Scientist: Our target is an anti-sigma factor antagonist from Pseudonocardiaceae. The site is a mostly helical surface with adjoining loops, and the binder is a nanobody, numbered sequentially along its chain.

Target sequence: MELVITADRSDDAVIVRAKGEVDLGTVAQLTSALDAACDEASPPLAVVADLGGVTFLASSGLSALVRAHERCEDAGTPLRVIVGNRAVLRGFEVTGLDKLLDIREGE

Starting nanobody: EVQLVESGGGLVQPGRSLTLSCAASGFTVSTEGMGWYRQAPGKQRELVAAIIFEFTIYADSVKGRFTISRDNAKNSIYLQMNSLRPEDTALYYCARILQDSSGDFDFVWGQGTQVTVSS

Co-folded model of the target and the binder:
């Protein structure tokens, strides 16, 4: 039930790393971090939402990523989403959100 | 028994508008994820618009032209489609979008209503 968010910066991106479960009780932490990342990542930087450590992603988490996508598009900033397990990836696929968001499988 | 009944499709000229309706029974639309998907001939079914949790979601191709809405009194959702283009031609499905405790999504689909945009 816990979610841990860390932020990082590379030469090319502002990185938000999430570990744990994203649900209605934890999603606010993810939303706040993505907002901050989008504000920090003035072009040419990208925003990376690294969900490699996320074991459960509820629909509230999907909505948070769509919100981040829209915010990044308005700023002209690329958003990439990294997923770390098949169940999370399938959630994006069955909802059709994989055609809206740039979803990558992590290592 | 959960049922979704779409209506409002038809043949229209480019640049015109249509409103699709979806009447739900067997559940309350205000407490569920609901959406519109479409499938053009030879293509996979794709998201058009959805209300999930507290947010509305639109595919990039329809943003600014289409609006999803919900009328709780009528237990219905709607899709207002403005500035229609030939590429909007498709069978439009209403969907209930439910995520179970395992994180798996379970969809209930309507039968679809055809929208054809042609000169």
């Amino acid at each position: 039930m816990e979610l841990v968010i860390t932020a990082d910066r590379s030469d090319d991106a502002v990185i938000v790393r999430a570990k744990g479960e994203v649900d209605l009780g934890t999603v606010a932490q993810l939303t706040s971090a993505l907002d901050a990342a989008c504000d920090e990542a003035s072009p040419p930087l990208a925003v990376v939402a690294d969900l490699g450590g996320v074991t459960f992603l509820a629909s509230s988490g999907l909505s948070a990523l769509v919100r981040a996508h829209e915010r990044c598009e308005d700023a002209g900033t690329p958003l990439r989403v990294i997923v770390g397990n098949r169940a999370v990836l399938r959630g994006f696929e069955v909802t059709g959100l994989d055609k809206l968001l740039d979803i990558r499988e992590g290592e | 028994e959960v049922q979704l009944v779409e209506s409002g499709g038809g043949l229209v000229q480019p640049g015109r508008s249509l409103t699709l309706s979806c009447a739900a029974s067997g559940f309350t639309v205000s407490t569920e994820g609901m959406g519109w998907y479409r499938q053009a001939p030879g293509k996979q079914r794709e998201l058009v618009a959805a209300i999930i949790f507290e947010f509305t979601i639109y595919a990039d191709s329809v943003k600014g032209r289409f609006t999803i809405s919900r009328d709780n009194a009528k237990n219905s959702i709607y899709l207002q489609m403005n500035s229609l283009r030939p590429e909007d031609t498709a069978l439009y499905y209403c969907a209930r979008i439910l995520q179970d405790s395992s994180g798996d999504f379970d969809f209930v689909w309507g039968q679809g209503t055809q929208v054809t945009v042609s000169s």

Colleague: Every structure and binding outcome here is a computed prediction, and none is measured.

Scientist: Sort p.Leu98Ile/p.Gln99Val into one of three bins: stronger binder, weaker binder, or no change.

Colleague: A much weaker binder, by prediction. In CDR3, Leu98 has no lasting target contact, while Gln99 hydrogen-bonds to the target backbone at Leu57 and Ser59 and rests against Ala58. The variant cannot be placed reliably. Valine's side chain cannot form those bonds, a plausible cause, though both swaps may contribute. The start remains the baseline.

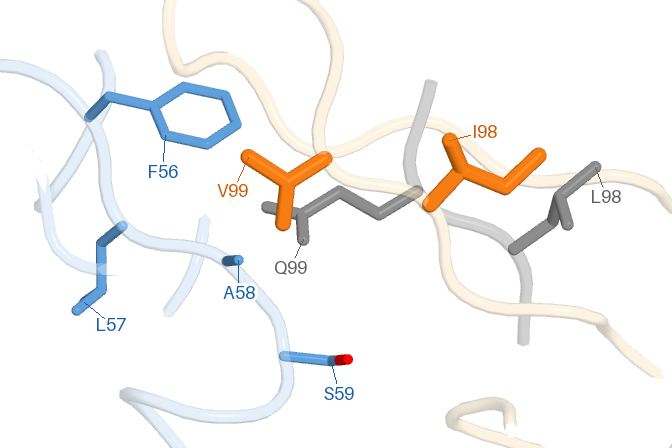
The p.Leu98Ile/p.Gln99Val swaps near target Phe56 to Ser59, with old side chains gray, new ones orange and target residues blue. These views use one predicted model apiece and draw its polar contacts as dashes; the text goes by what most predictions agree on, which may be fewer bonds.

Scientist: Describe the binding consequence of p.Phe53Gly/p.Phe105Tyr.

Colleague: None, as modelled. Phe53 in CDR2 lies against target Leu24 and Ser60, whereas glycine only grazes Ser63. In CDR3, Tyr105 keeps phenylalanine's contacts with target Leu62, Gly91, Val94 and Thr95. The ring at 53 seems dispensable, and the baseline stays.

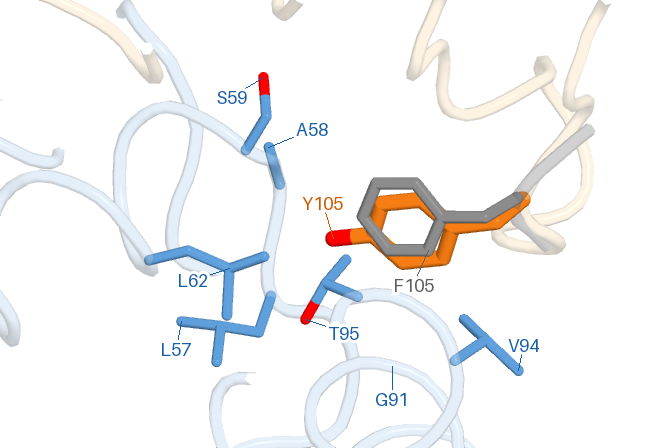
The p.Phe105Tyr swap among target Leu62, Gly91, Val94 and Thr95.

Scientist: Rate p.Phe107Lys as positive, negative, or null for affinity.

Colleague: Strongly negative, the prediction says. Phe107 in CDR3 covers target Val94 and Thr95, and with lysine no dependable binding arrangement emerges. This largely nonpolar patch probably takes poorly to a charge that prefers water.

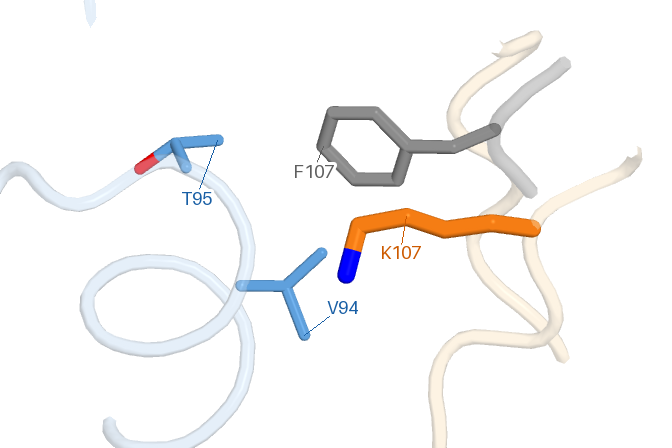
The p.Phe107Lys swap beside target Val94 and Thr95.

Scientist: Should I worry about binding with p.Ser102Arg/p.Gly103Ala?

Colleague: Yes, it is predicted to worsen. Both original CDR3 residues merely brush target Phe56, yet the variant's placement becomes uncertain. Such light contacts don't explain that, although replacing glycine may restrict the loop's shape.

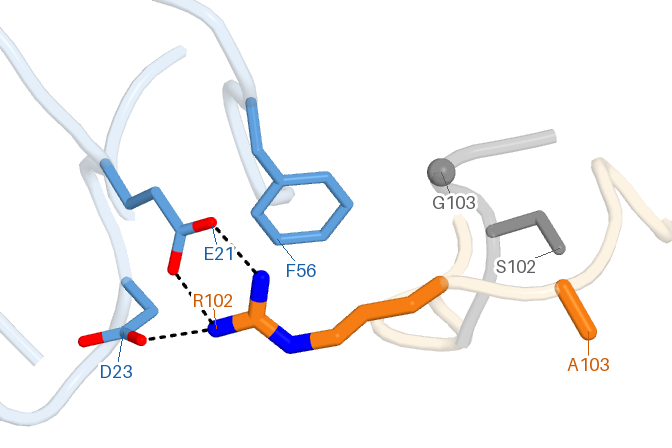
The p.Ser102Arg/p.Gly103Ala swaps with target Glu21, Asp23 and Phe56.

Scientist: Would the p.Ile52Gln/p.Phe53Tyr variant lose grip on the target?

Colleague: No, its modelled grip stays about the same. Ile52 in CDR2 touches target Ser59 and bonds through its backbone to Ser63; glutamine instead hydrogen-bonds to Ser59. Tyr53 keeps the contact with target Leu24 but loses Ser60. The exchanges appear to balance, and neither swap is kept.

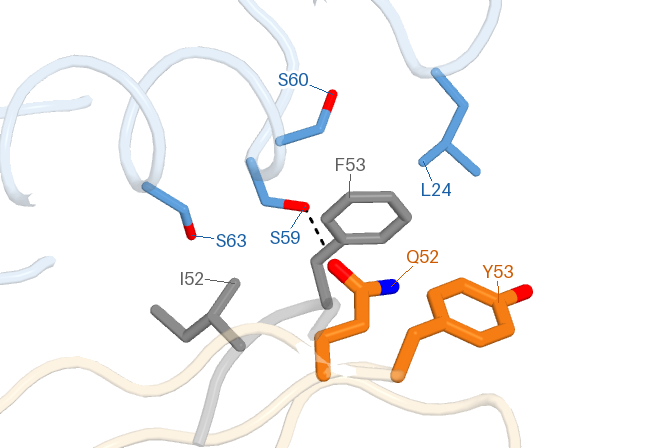
The p.Ile52Gln/p.Phe53Tyr swaps near target Leu24, Ser59, Ser60 and Ser63.

Scientist: In what direction, if any, would p.Phe53Leu/p.Ser101Ala move binding?

Colleague: It is expected to stay put. Leu53 retains target Ser60 and gives up Leu24, again suggesting that the ring adds little. Alanine at 101 in CDR3 skims target Phe56 just as serine does. The baseline is unchanged.

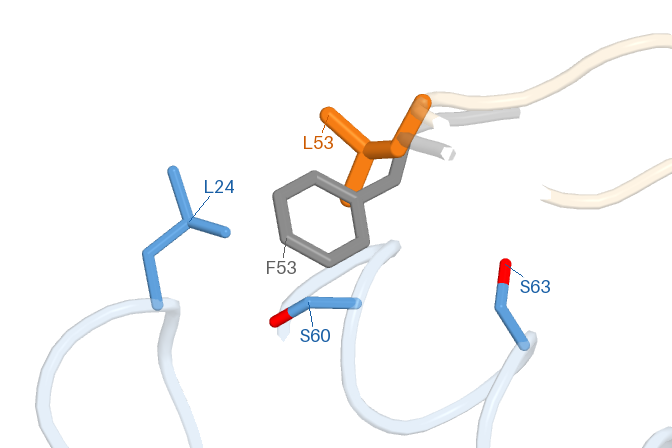
The p.Phe53Leu swap with target Leu24, Ser60 and Ser63.

Scientist: Which bin takes p.Gln99Val/p.Phe105Trp: stronger, weaker, or unchanged?

Colleague: Weaker, by prediction, with no trustworthy placement. Valine again removes the amide that bonds to target Leu57 and Ser59, while tryptophan enlarges the ring lying between target Leu62 and Val94. Lost bonds or crowding could each be responsible.

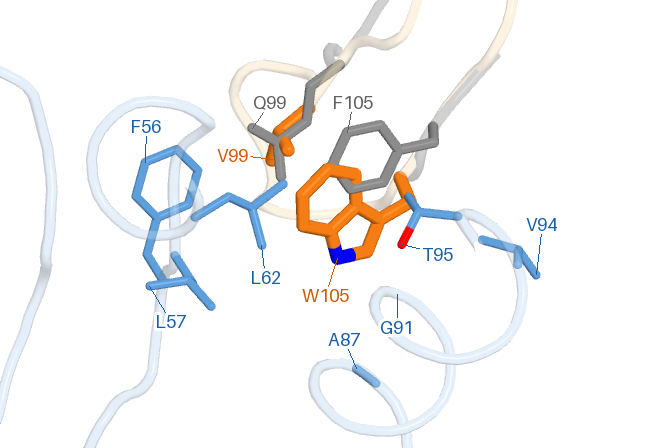
The p.Gln99Val/p.Phe105Trp swaps near target Leu57, Leu62 and Val94.

Scientist: Give me a word for the effect of p.Phe55Asn/p.Ile57Asn.

Colleague: Decline, as computed. In CDR2, Phe55 leans on target Ser63 and Arg67, and Ile57 meets target Val66 and Leu97. The variant has no reliable fit. Small polar amides probably replace these hydrophobic surfaces badly, though I can't separate their effects.

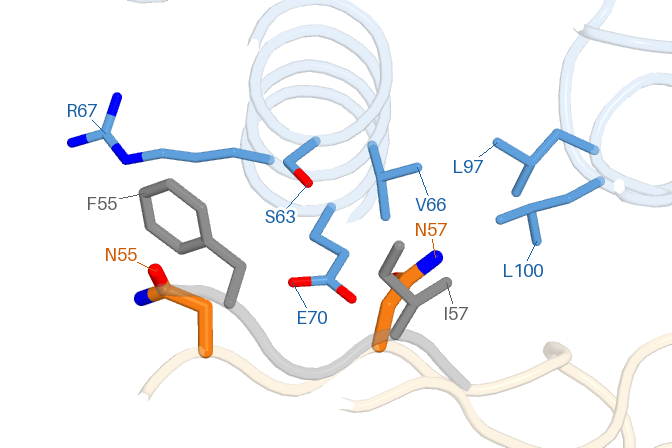
The p.Phe55Asn/p.Ile57Asn variant laid onto the baseline's pose, near target Ser63, Val66, Arg67 and Leu97.

Scientist: Is p.Phe55Asn/p.Gln99Ile positive, negative, or null for affinity?

Colleague: Strongly negative in the prediction. The ring against target Ser63 and Arg67 goes, along with the amide bonding to target Leu57 and Ser59, and no convincing complex results. Weakening both loops together may explain the size of the drop.

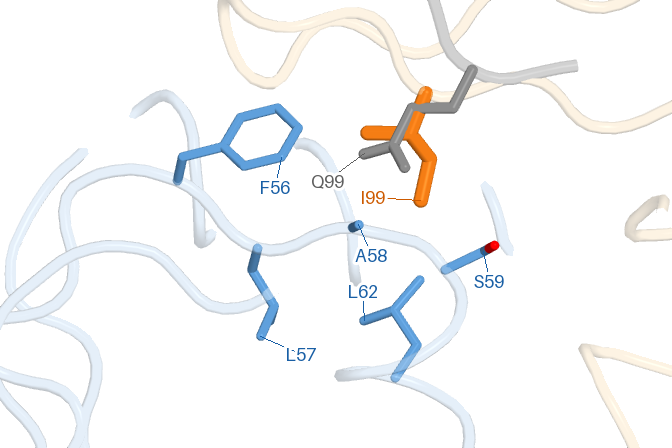
The p.Gln99Ile swap beside target Leu57, Ala58 and Ser59.

Scientist: Is p.Ile52Phe/p.Tyr58Asp cause for concern?

Colleague: Yes, binding is predicted to worsen. In CDR2, Ile52 sits by target Ser59 and Ser63, and Tyr58 just reaches target Leu100. The new contacts are too uncertain to read. The ring might crowd the serines, or aspartate might be unwelcome near that leucine.

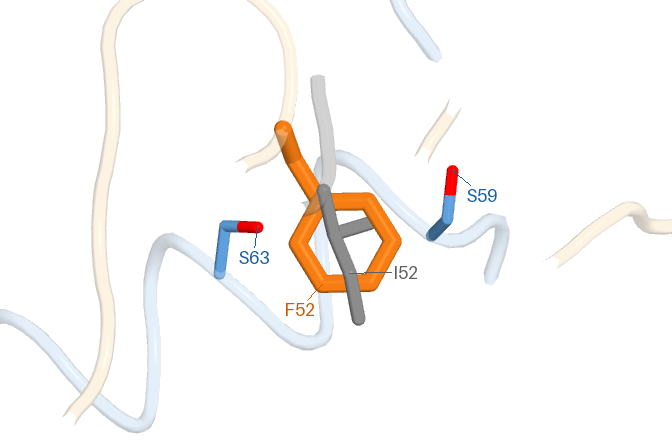
The p.Ile52Phe swap beside target Ser59 and Ser63.

Scientist: If p.Ile52Leu/p.Phe53Asp were made, would it lose grip?

Colleague: No, its modelled grip tightens. Leu52 keeps the backbone bond to target Ser63 but leaves Ser59. Asp53 gives up target Leu24, stays against Ser60, and hydrogen-bonds to Ser59 and the Ser60 backbone. A small carboxylate plausibly suits these serines better than a ring. Both swaps enter the baseline.

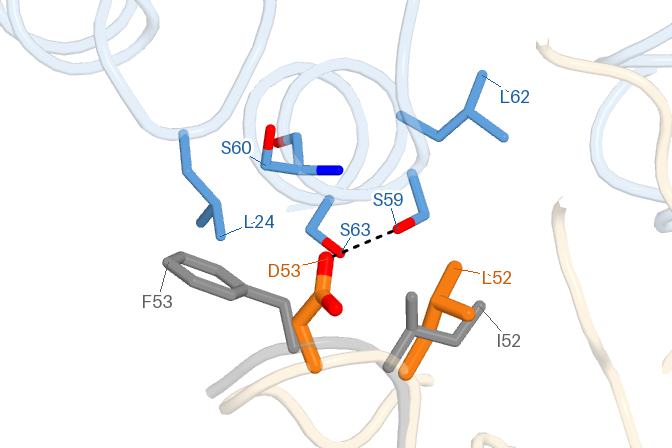
The p.Ile52Leu/p.Phe53Asp swaps near target Ser59, Ser60 and Ser63.

Scientist: Which way, if any, would p.Asp53Thr/p.Gly103Leu move binding?

Colleague: Downward, by prediction. Thr53 bonds to target Ser63 in place of Ser59 and Ser60, and position 103 grazes target Ala87 in place of Phe56. The binder shifts, moving its framework Tyr37 bond from the backbone of target Thr95 to that of Val94. Either the lost carboxylate or a stiffer CDR3 could be the cost.

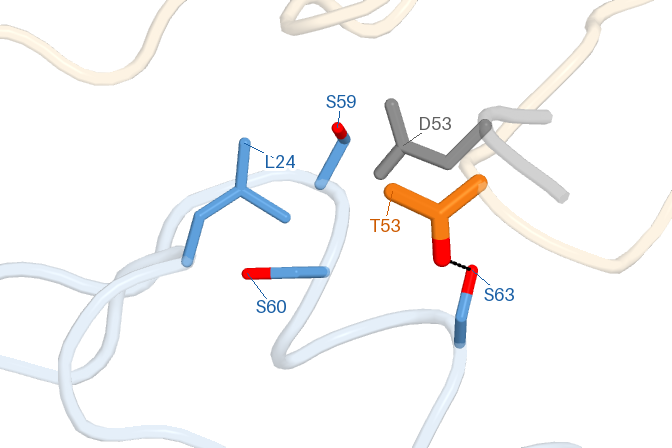
The p.Asp53Thr swap with target Ser59, Ser60 and Ser63.

Scientist: Sort p.Phe105Tyr/p.Phe107Leu: stronger, weaker, or no change?

Colleague: A stronger binder, as predicted. Phe105 contacts target Ser59, Leu62, Gly91, Val94 and Thr95; tyrosine keeps Leu62 and Gly91, adds Leu57 and Arg90, and hydrogen-bonds to the Leu57 backbone. Leu107 holds target Val94 but releases Thr95. The binder repositions, bringing its Leu47 onto target Thr95, with Tyr37 bonding to the target's Val94 backbone and the Gly33 backbone to target Ser59. Tyr105 shows no benefit alongside Gly53, so context probably matters. Both swaps carry forward.

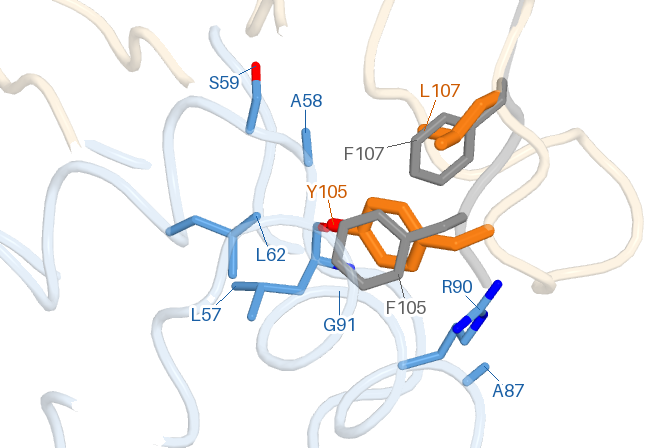
The p.Phe105Tyr/p.Phe107Leu swaps near target Leu57, Leu62, Arg90 and Gly91, with the old binder laid onto the new pose.

Scientist: What does p.Glu32Asp mean for binding?

Colleague: Decline, as modelled. Glu32 in CDR1 brushes target Ser59, while the shorter aspartate makes no steady contact. Neighbouring Gly33 loses its bond to that serine, and Asp53 and Phe55 lose packing against target Ser63 and Glu70 respectively. Other contacts form, including Ile57 against target Val66, so the cause is unclear and may be indirect.

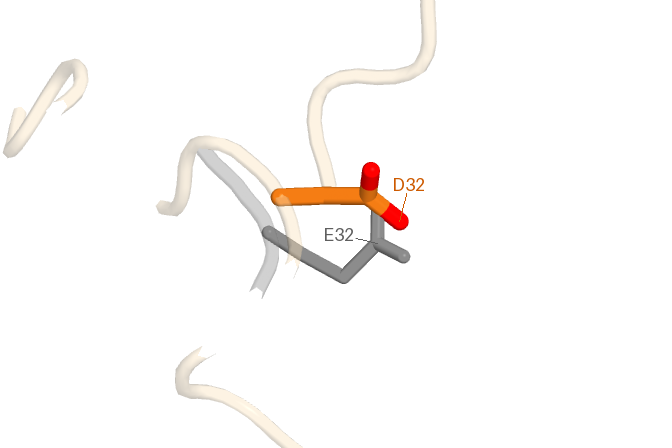
The p.Glu32Asp swap, with the old binder laid onto the new pose and no target residue close enough to draw.

Scientist: How does p.Gly33Thr rate for affinity: positive, negative, or null?

Colleague: Positive, the prediction says. Glycine's backbone bond to target Ser59 gives way to light threonine contacts with Ser59 and Thr95. Binder Ala50, Leu52 and Ile57 settle against target Thr95, Ser59 and Gly96 respectively. Meanwhile binder Leu52 and Ile97 leave Thr95, and Tyr105 loses its bond to target Leu57. The added CDR1 side chain may help by reseating its neighbours. It joins the baseline.

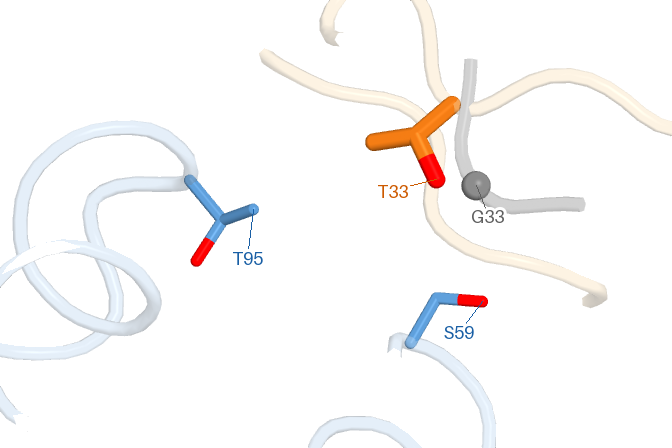
The p.Gly33Thr swap with target Ser59 and Thr95.

Scientist: Should p.Ser102Trp/p.Gly103Met worry me?

Colleague: Yes, binding is expected to worsen. Serine and glycine skim target Phe56, and their bulky replacements do little more, tryptophan at Phe56 and methionine at Ala87. Binder Glu54 gains a salt bridge to target Arg67, but Gln99 loses its bond to target Leu57 and Ala50 leaves target Thr95. Those losses may outweigh the gain.

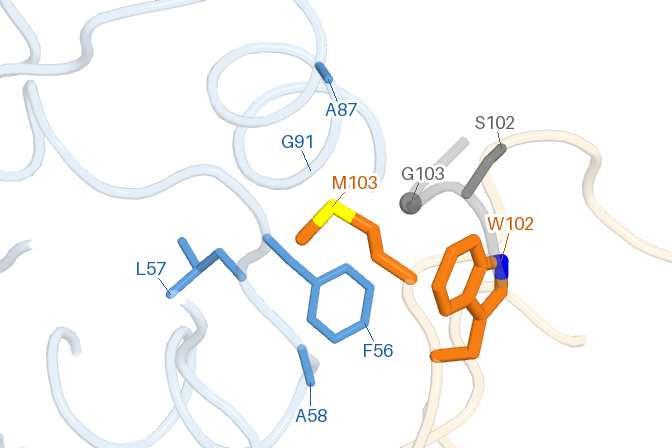
The p.Ser102Trp/p.Gly103Met swaps near target Phe56, Leu57 and Ala87.

Scientist: Would p.Asp53Leu/p.Ser102Asp lose grip on the target?

Colleague: Yes, its predicted grip loosens. Asp53 now hydrogen-bonds to target Ser63, whereas leucine simply rests on Ser60. Asp102 loses serine's faint touch on target Phe56. Binder Ala50 also parts from target Thr95, though Tyr105 regains its bond to target Leu57. Losing the polar partner for Ser63 is a plausible cause.

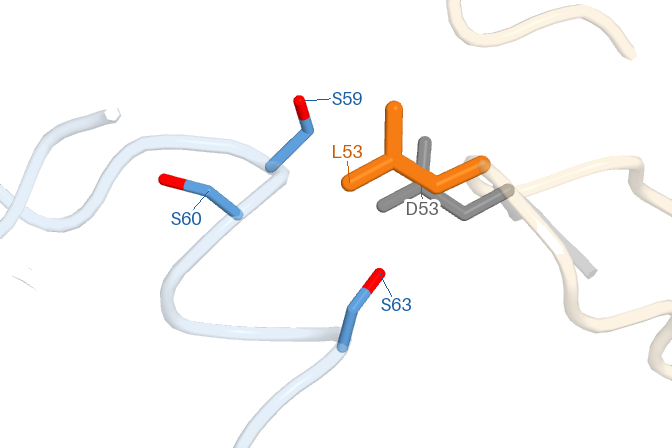
The p.Asp53Leu swap beside target Ser59, Ser60 and Ser63.

Scientist: In what direction, if any, would p.Ser102Asp alone move binding?

Colleague: No direction; computed binding stays put. Aspartate here brushes target Phe56 much as serine does. That points to Leu53 as the likely liability in the previous pair. The baseline keeps Ser102.

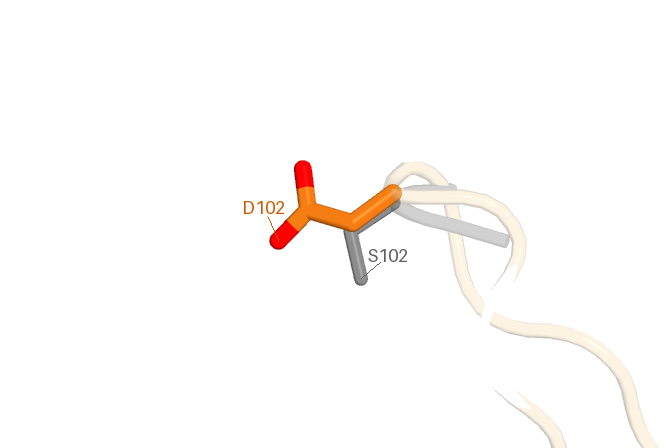
The p.Ser102Asp swap, with no target residue near enough to draw.

Scientist: Where does p.Ser101Pro belong: stronger, weaker, or no change?

Colleague: No change is predicted. Proline, like serine, only grazes target Phe56, and a new bond from the Tyr105 backbone to target Arg90 brings no evident benefit. The loop seems to tolerate rigidity here, but the swap isn't kept.

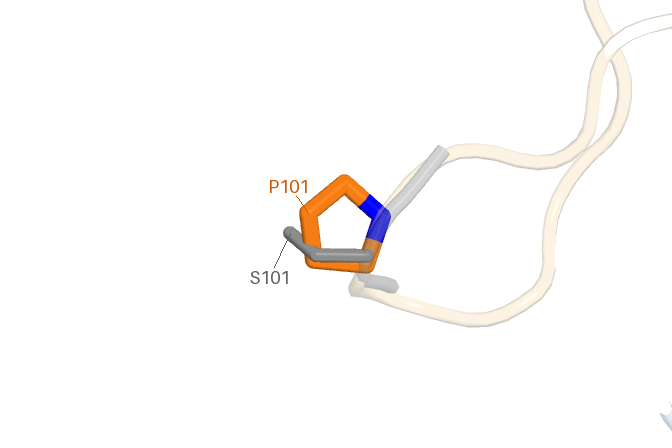
The p.Ser101Pro swap, with no target residue within drawing range.

Scientist: Which design ranks best overall?

Colleague: The one carrying p.Gly33Thr/p.Ile52Leu/p.Phe53Asp/p.Phe105Tyr/p.Phe107Leu. Its predicted binding is far better than the start's, and its interface is modelled with confidence.

Its sequence: EVQLVESGGGLVQPGRSLTLSCAASGFTVSTETMGWYRQAPGKQRELVAAILDEFTIYADSVKGRFTISRDNAKNSIYLQMNSLRPEDTALYYCARILQDSSGDYDLVWGQGTQVTVSS

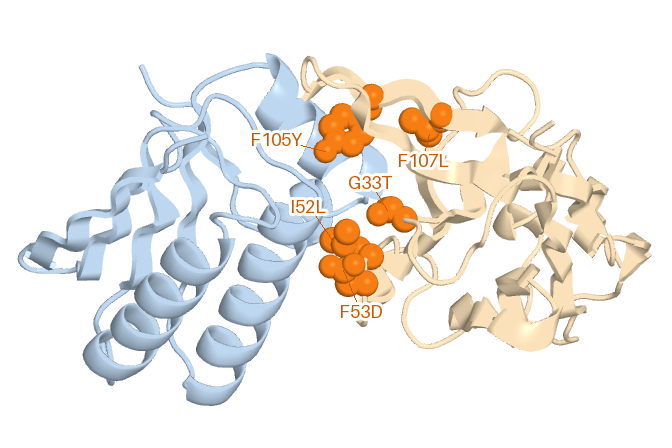
The whole final complex, with the target pale blue, the binder pale orange and side chains that differ from the start as orange spheres.

Scientist: So what does this target want from a binder?

Colleague: The predictions favor mostly hydrophobic cover around target Val94 and Thr95. Binder Ile97, Tyr105 and Leu107 meet the valine, Tyr37 bonds to its backbone, and Leu47 and Ala50 meet the threonine, with Thr33 preferred over glycine nearby. In CDR2 they favor Leu52 against target Ser59 and Leu62, aspartate at 53 bonding to the target's serines, a ring at 55 along the helix from target Ser63 to Glu70, and nonpolar Ile57 by target Gly96 and Leu97. Gln99 supplies an amide for the target's Leu57 backbone. Several of these preferences rest on paired swaps.

They disfavor lysine at binder position 107, shortening Glu32, and combinations that put branched hydrophobic residues at 99 or asparagines at 55 and 57. Positions 101 and 102 tolerate some change, but every variant replacing Gly103 fares worse, always alongside another swap, so the predictions favor leaving that glycine alone.